Designing an antibody Fv against a Streptomyces peptidoglycan binding-like domain-containing protein

Target sequence: MDPDGAGTLREGATGPEVTELQQRLLRIPDVYRDGATSGSYDPTLTAAVARFQLWYGIRGDETGVYGNDTRAALESRTAPVSG

Starting Fv, numbered sequentially along each chain: VH: QVQLPESGPRLVKPSETLSLTCSVSGESISSSRYMWTWIRQHPGKGLEWIGNIFVMGITSYSPSLKTRLTISIDTSKNQFYLRLNSATAADTAVYYCARFPMGGLEEIDDKEQRPVWGQGTTVTVSS VL: DIVMTQSPLSLPVTPGEPASISCRSSQSLLTPTGISLLDWYLQKPGQSPQLLIYLASNRFSGVPDRFSGSGSGTYFTLKISRVEAEDVGVYYCMQTLDLEFTFGQGTKVEIK

Predicted starting complex, target first:
Amino acid sequence: MDPDGAGTLREGATGPEVTELQQRLLRIPDVYRDGATSGSYDPTLTAAVARFQLWYGIRGDETGVYGNDTRAALESRTAPVSG
Amino acid sequence: QVQLPESGPRLVKPSETLSLTCSVSGESISSSRYMWTWIRQHPGKGLEWIGNIFVMGITSYSPSLKTRLTISIDTSKNQFYLRLNSATAADTAVYYCARFPMGGLEEIDDKEQRPVWGQGTTVTVSS
Amino acid sequence: DIVMTQSPLSLPVTPGEPASISCRSSQSLLTPTGISLLDWYLQKPGQSPQLLIYLASNRFSGVPDRFSGSGSGTYFTLKISRVEAEDVGVYYCMQTLDLEFTFGQGTKVEIK
């Protein structure tokens, strides 16, 4: 179990974990509009995370922040992105 | 108790900027999972959504107003703001600020999940 | 841009009688989880709006059980089983899909 902050992604974050988030969100219908797999957590990605939280009723994380509750919900709805 | 008093000039001249402040009391604007919202109501008319801002500065604007509209937030003052440029008589209305919960309201709580509205302030755009 | 259309816009009622208000959206308000992002508000004379029904059919805390909401997707109904004098005011449906809001035009309920 990761400590808070170790697995949390927010605007300004970069790296392969952001790319995985982007890839998973692109597989959810209509959430990540004009989305990219840039590896950069930009305002467009922030809005997409917020929309995902709204549509799927996720309340345990800060709006637009990819925390533990949002991650659990997204991963449960998407298969692993490897391959 | 959360309260959202609106403040600002009640009379605005045509072509000037309509500027309002919503002062949030009873909670921190930076610690919430809310949409901070401006809504207006023209005389004798219904409610019209103006726009939202989240604590991170994400905004959503009404398409009819977005070219003239700026909503901003100052977490250090616990306030958020409305600026509507190039005012006309058509902007005369009662203006409300409001707090809406993020996500559904399926877990009805009392204080932290409920929407909260300000009391409204009338702004008249006239020479 | 989602357009919300209410009917009727004016609804005079006799106390004790039922009332029904409809709201239609120009596009579906369903989330992928099957929840309709549609709320009902009442604005009593001289007051700020107050929440009655959220997510199409859930009565907000403290709202009398004579109020009920139904519908899904694009068509929604608010019913008052027996109108009381305190129920006068303007009723609005509001959609919250896509991090935006849109209100219907309002339905003015008044005692005739």

All structures and binding outcomes here come from computer predictions, not from measurements.

1. Should you prioritize heavy-chain M102F when choosing which binders to make? Yes, predicted binding rises, and this becomes the current lead. In CDR-H3, methionine and phenylalanine both rest against the target's L54 and T63, while heavy-chain M56 picks up a contact with the target's E62. A broad, rigid ring probably fills this largely nonpolar spot better than a flexible methionine does.

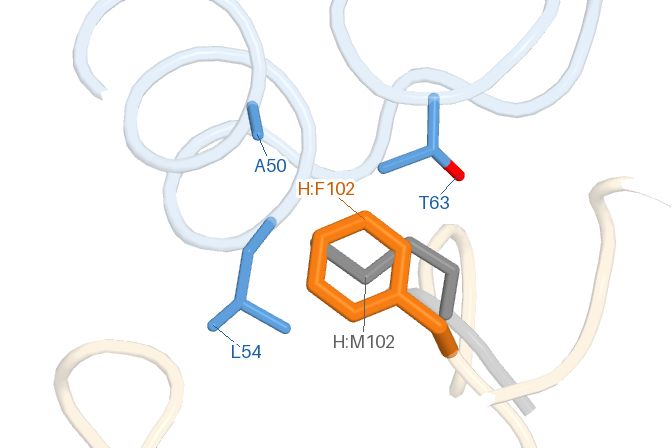
Heavy-chain M102F beside the target's A50, L54 and T63, with the old side chain in gray, the new one in orange and target residues in blue. Dashes in these pictures mark polar contacts in a single prediction; only those that persist from model to model count as bonds in the text.

2. Does heavy-chain F102Y reduce affinity for the target? No, predicted affinity holds about steady, and F102 stays. Tyrosine keeps the contacts with the target's L54 and T63, meets its A50 and hydrogen-bonds to that residue's backbone. Meanwhile, heavy-chain M56 leaves the target's E62, and light-chain L99 leaves A50. The shared ring seems to be what matters, with no net benefit from the hydroxyl.

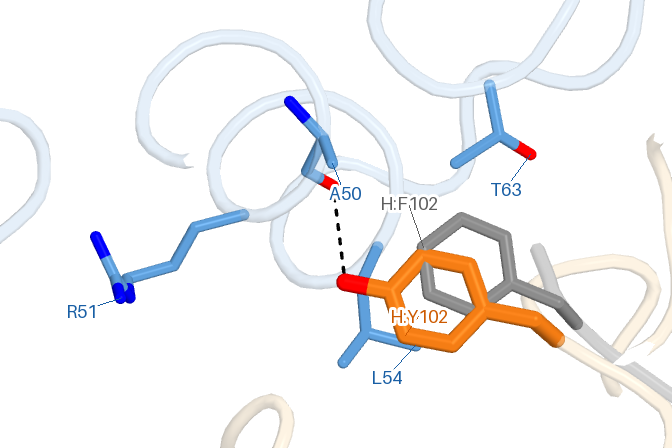
Heavy-chain F102Y with the target's A50, R51, L54 and T63.

3. Does the heavy-chain G57S variant retain, exceed or fall short of the current lead's binding? It exceeds it in the prediction and takes over as lead. Neither residue at this CDR-H2 position holds a lasting contact with the target. Nearby, heavy-chain V55 replaces M56 against the target's T63. Contacts from heavy-chain M56 to the target's E62 and from light-chain L99 to its A50 also go. Replacing a flexible glycine may settle the loop, but the contacts do not clearly explain the gain.

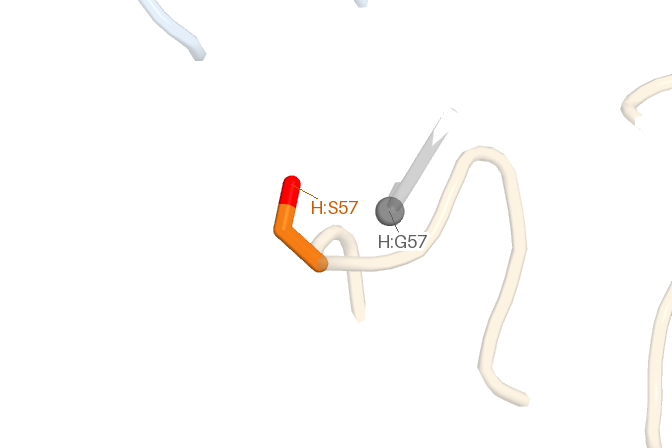
Heavy-chain G57S, with no target residue near enough to draw.

4. Does light-chain L97Y deserve priority in round 4? Yes, modelled binding improves, and the mutation is carried forward. Both leucine and tyrosine at this CDR-L3 position lie against the target's helical residue W55 and hydrogen-bond to it through their own backbone. With the partner unchanged, the likely advantage is the wider, flatter face that an aromatic ring offers to tryptophan.

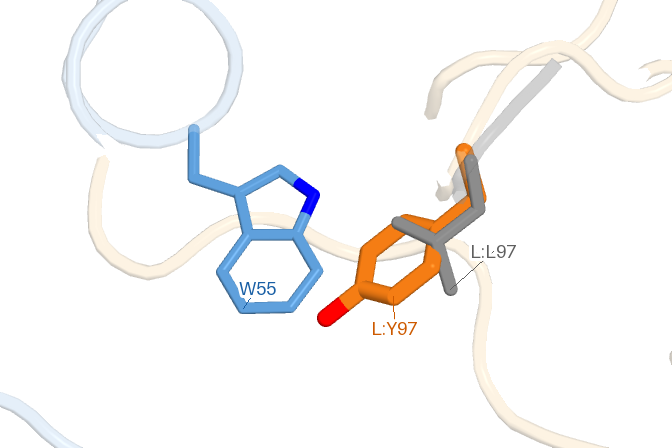
Light-chain L97Y next to the target's W55.

5. Does light-chain L99I lower affinity? Yes, computed affinity drops, so L99 is kept. This CDR-L3 leucine leans on the target's R51, whereas isoleucine only grazes A47, R51 and L54 of the same helix. Heavy-chain L105 gains a contact with the target's R59, but that evidently does not compensate. Isoleucine branches closer to the backbone, which may fit the helix surface less well despite being just as nonpolar.

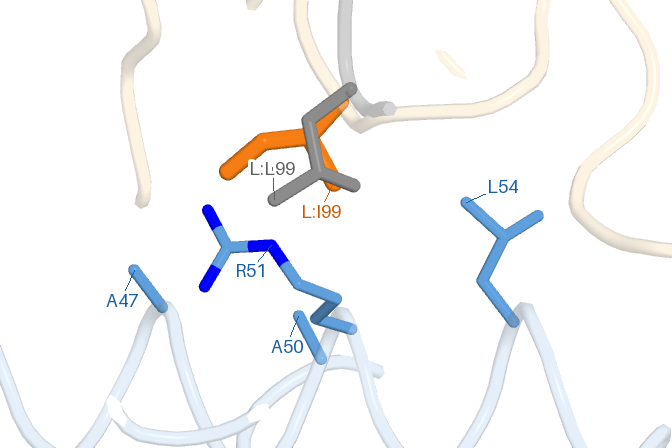
Light-chain L99I facing the target's A47, A50, R51 and L54.

6. How does light-chain Y97R compare with the current lead? Its predicted binding falls far short, and tyrosine stays. Arginine still lies against the target's W55 and keeps the backbone hydrogen bond, although heavy-chain G103 loses its backbone bond to the target's R59. The local contacts say little about so large a drop. Giving up the ring and bringing positive charge near the target's R33 and R51 may both contribute.

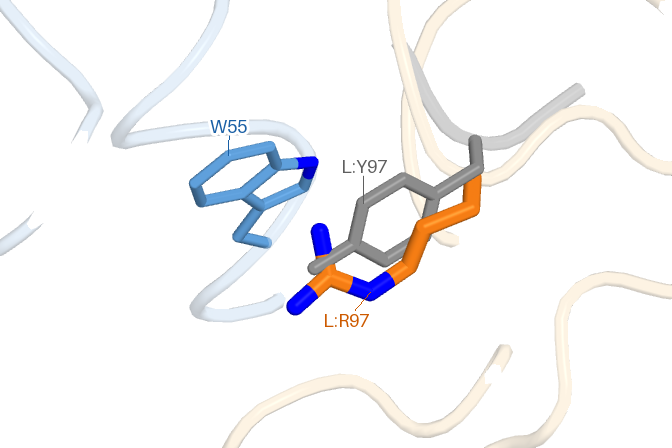
Light-chain Y97R next to the target's W55.

7. Is heavy-chain G103S worth prioritizing? Not particularly: expected binding is about the same, and the lead keeps its glycine. The backbone of G103, in CDR-H3, hydrogen-bonds to the target's R59. Serine gives up that bond and merely brushes the target's L54, while heavy-chain L105 settles against the target's G57 and R59. The loop appears to trade one hold for another of similar value.

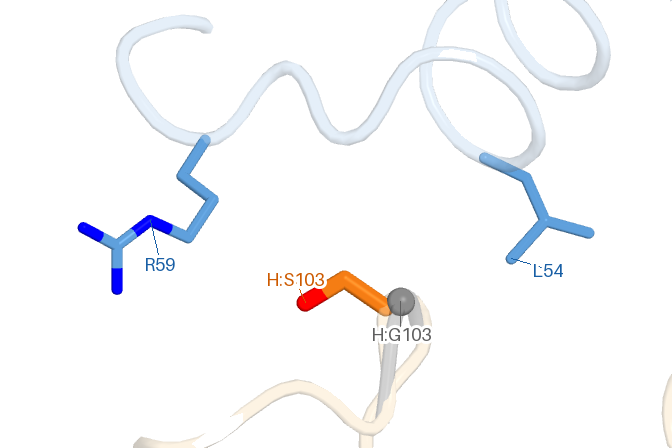
Heavy-chain G103S with the target's L54 and R59.

8. Does light-chain Y97D weaken affinity? Yes, it is predicted to, and the lead is unchanged. Aspartate forms a hydrogen bond with the target's W55 but lacks tyrosine's packing against it and the backbone bond. Neighboring light-chain D98 now touches W55 instead. With both charges faring worse than tyrosine here, position 97 seems to need a large, uncharged surface.

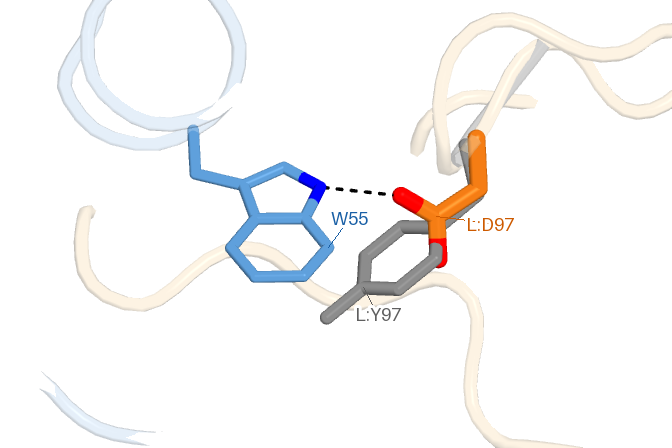
Light-chain Y97D next to the target's W55.

9. Does heavy-chain I58T match, beat or trail the current lead? It roughly matches its predicted binding and is not adopted. Isoleucine in CDR-H2 covers the target's P43 and T46. The smaller threonine keeps T46, lets go of P43 and hydrogen-bonds to the target's E11. Elsewhere, the backbone of heavy-chain F102 bonds to the target's R59, and light-chain L99 meets its A47 and A50. These gains may simply offset the lost nonpolar contact.

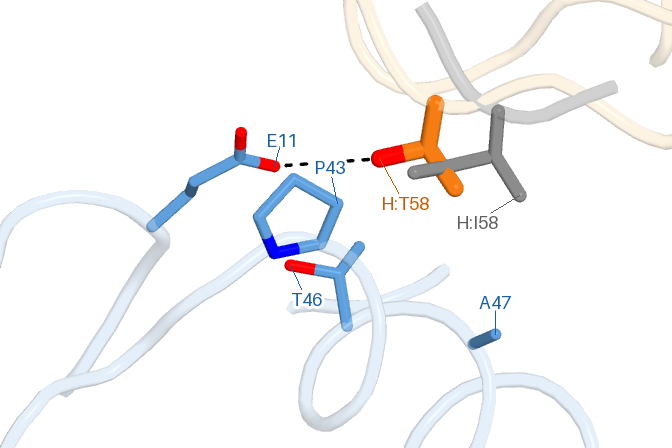
Heavy-chain I58T with the target's E11, P43, T46 and A47.

10. Should light-chain L37D move up your list of binders to make? No, predicted binding falls sharply, and L37 remains. This CDR-L1 leucine sits against the target's L54, while aspartate finds no stable partner on the target. The mutation removes a leucine-to-leucine contact and puts a charge beside a hydrophobic patch, where shedding water is probably costly.

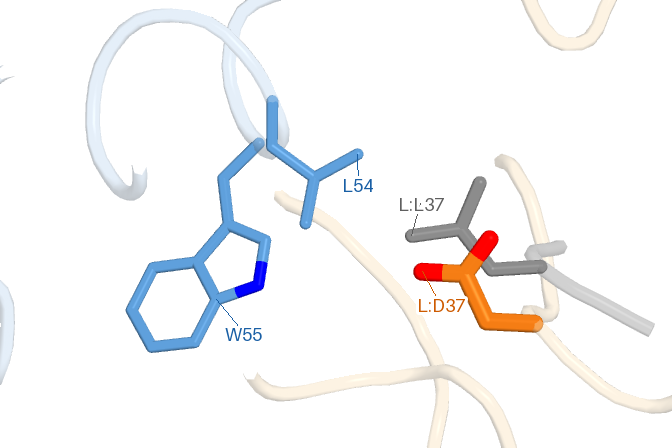
Light-chain L37D near the target's L54 and W55.

11. Does light-chain T33I/T96G cost any affinity? No, modelled affinity increases, and both mutations enter the current lead. At CDR-L1 position 33, isoleucine rests on the target's Y56 as threonine did, but with a larger, wholly nonpolar surface. At CDR-L3 position 96, threonine and glycine alike only skim the target's L54. Better cover for Y56 is plausible, as is a change in loop flexibility, but this round cannot assign the credit to either mutation.

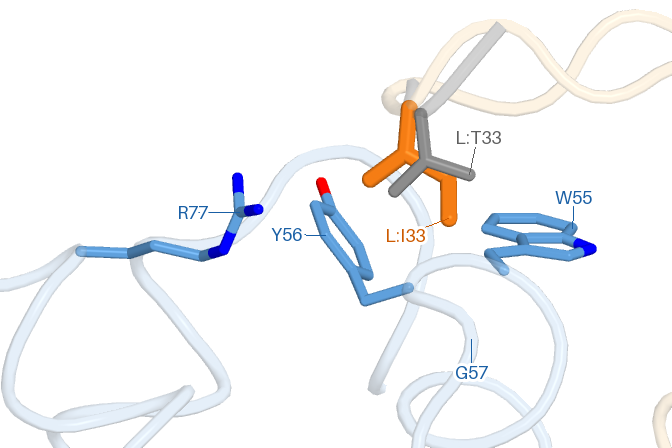
Light-chain T33I with the target's W55, Y56, G57 and R77.

12. Where does heavy-chain R33K/light-chain G96E stand against the current lead? Its computed binding is about level, so neither mutation is kept. Heavy-chain R33, in CDR-H1, has only slight contact with the target's R59 and T63, and lysine makes none that persists. Light-chain E96 brushes the target's L54 just as glycine does. Both positions seem peripheral, although opposing effects could be cancelling.

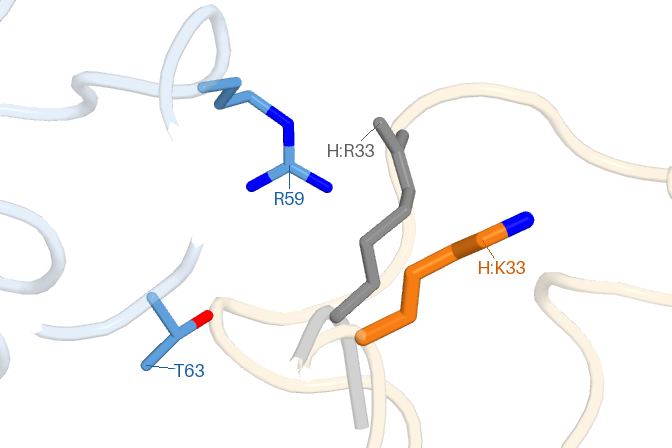
Heavy-chain R33K near the target's R59 and T63.

13. Should you favor heavy-chain S32K/S57H? There is no particular reason to, since predicted binding hardly moves, and both serines stay. S32, in CDR-H1, hydrogen-bonds to the target's T63 through both its backbone and its side chain. Lysine keeps the backbone bond and touches the target's E62, but brings its positive charge close to the target's R10. Heavy-chain H57 hydrogen-bonds to the target's E11, which serine only approaches. Light-chain L99 also gains the target's R51, while heavy-chain I58 loses P43. The gains and costs appear to balance.

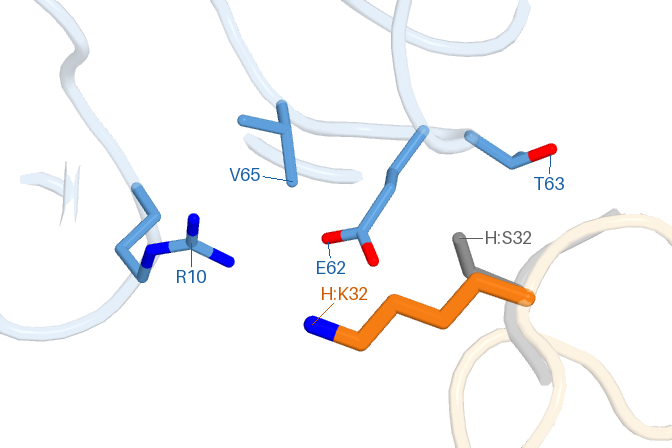
Heavy-chain S32K with the target's R10, E62, T63 and V65.

14. Does light-chain T31A reduce affinity? Yes, expected affinity decreases, and threonine is retained. Both residues at this CDR-L1 position contact the target's W55, so the partners alone do not account for the loss. Alanine may cover less of the tryptophan, or the threonine hydroxyl may help hold the loop in shape.

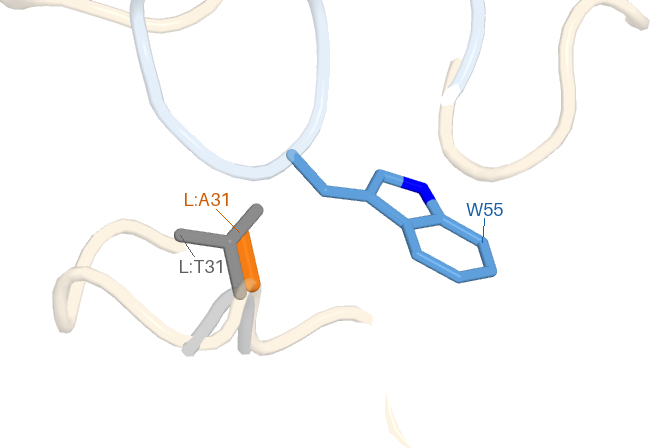
Light-chain T31A next to the target's W55.

15. Does heavy-chain I58L/light-chain L99E retain, exceed or fall short of the current lead's binding? It falls far short in the model, and both mutations are dropped. Heavy-chain L58 keeps the target's P43 and T46 and adds A47. Light-chain E99 forms a salt bridge with the target's R51, where leucine has only light contact with A47, R51 and L54. However, light-chain D98 loses its own bridge to R51, and heavy-chain F102 comes away from the target's L54. The new acid may be competing with its neighbor, but neither mutation is tested alone, so the cause stays uncertain.

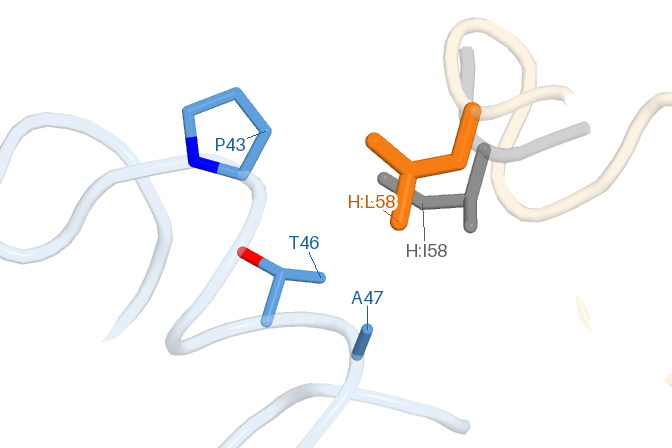
Heavy-chain I58L with the target's P43, T46 and A47.

16. Should light-chain D98Y get priority? No, predicted binding falls, and D98 stays. This CDR-L3 aspartate forms salt bridges with the target's R33 and R51. Tyrosine gives them up and lies against the target's W55, while light-chain L99 closes in on the target's R51 and L54. The added packing apparently cannot replace a negative charge paired with these arginines.

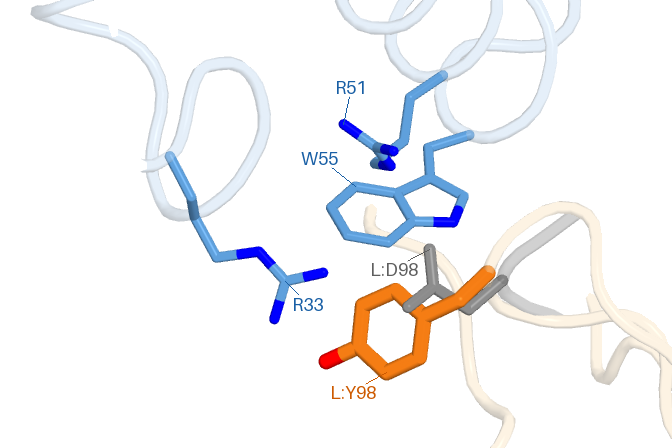
Light-chain D98Y with the target's R33, R51 and W55.

The best design overall is the lead from round 11, carrying heavy-chain G57S/M102F and light-chain T33I/T96G/L97Y. It is predicted to bind far better than the starting Fv, with moderate confidence in the modelled interface.

Final sequence: VH: QVQLPESGPRLVKPSETLSLTCSVSGESISSSRYMWTWIRQHPGKGLEWIGNIFVMSITSYSPSLKTRLTISIDTSKNQFYLRLNSATAADTAVYYCARFPFGGLEEIDDKEQRPVWGQGTTVTVSS VL: DIVMTQSPLSLPVTPGEPASISCRSSQSLLTPIGISLLDWYLQKPGQSPQLLIYLASNRFSGVPDRFSGSGSGTYFTLKISRVEAEDVGVYYCMQGYDLEFTFGQGTKVEIK

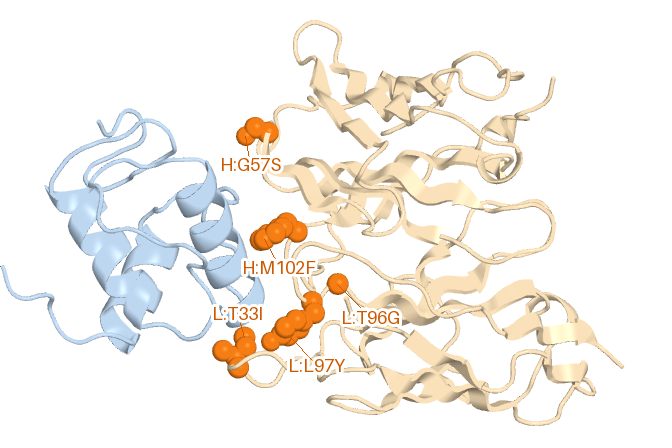
The whole final complex, with the target in pale blue, the binder in pale orange and side chains that differ from the start as orange spheres.

For this target, the predictions favor close, uncharged cover over its helical patch of L54, W55 and Y56. They prefer an aromatic ring at heavy-chain 102, spanning the target's A50, L54 and T63, and tyrosine at light-chain 97, against W55. Light-chain L37 supplies a hydrophobic partner for L54, light-chain T31 and P32 flank W55, and P32 and I33 meet Y56. The one charge they clearly favor is light-chain D98, paired with the target's R33 and R51.

Around this core, heavy-chain S32, F54 and V55 hold the target's T63, heavy-chain I58 covers its P43 and T46, and the backbone of heavy-chain G104 bonds to its R59. Serine is preferred to glycine at heavy-chain 57, probably for an indirect reason.

The predictions argue against aspartate at light-chain 37, either charge at 97, shrinking 31 to alanine, replacing the acid at 98 with a ring, and swapping leucine for isoleucine at 99. A second acid at 99 is also suspect, though it appears only in a double mutant. New hydrogen bonds from heavy-chain 57, 58 or 102 come with no net predicted gain, so judge each new contact together with what it displaces.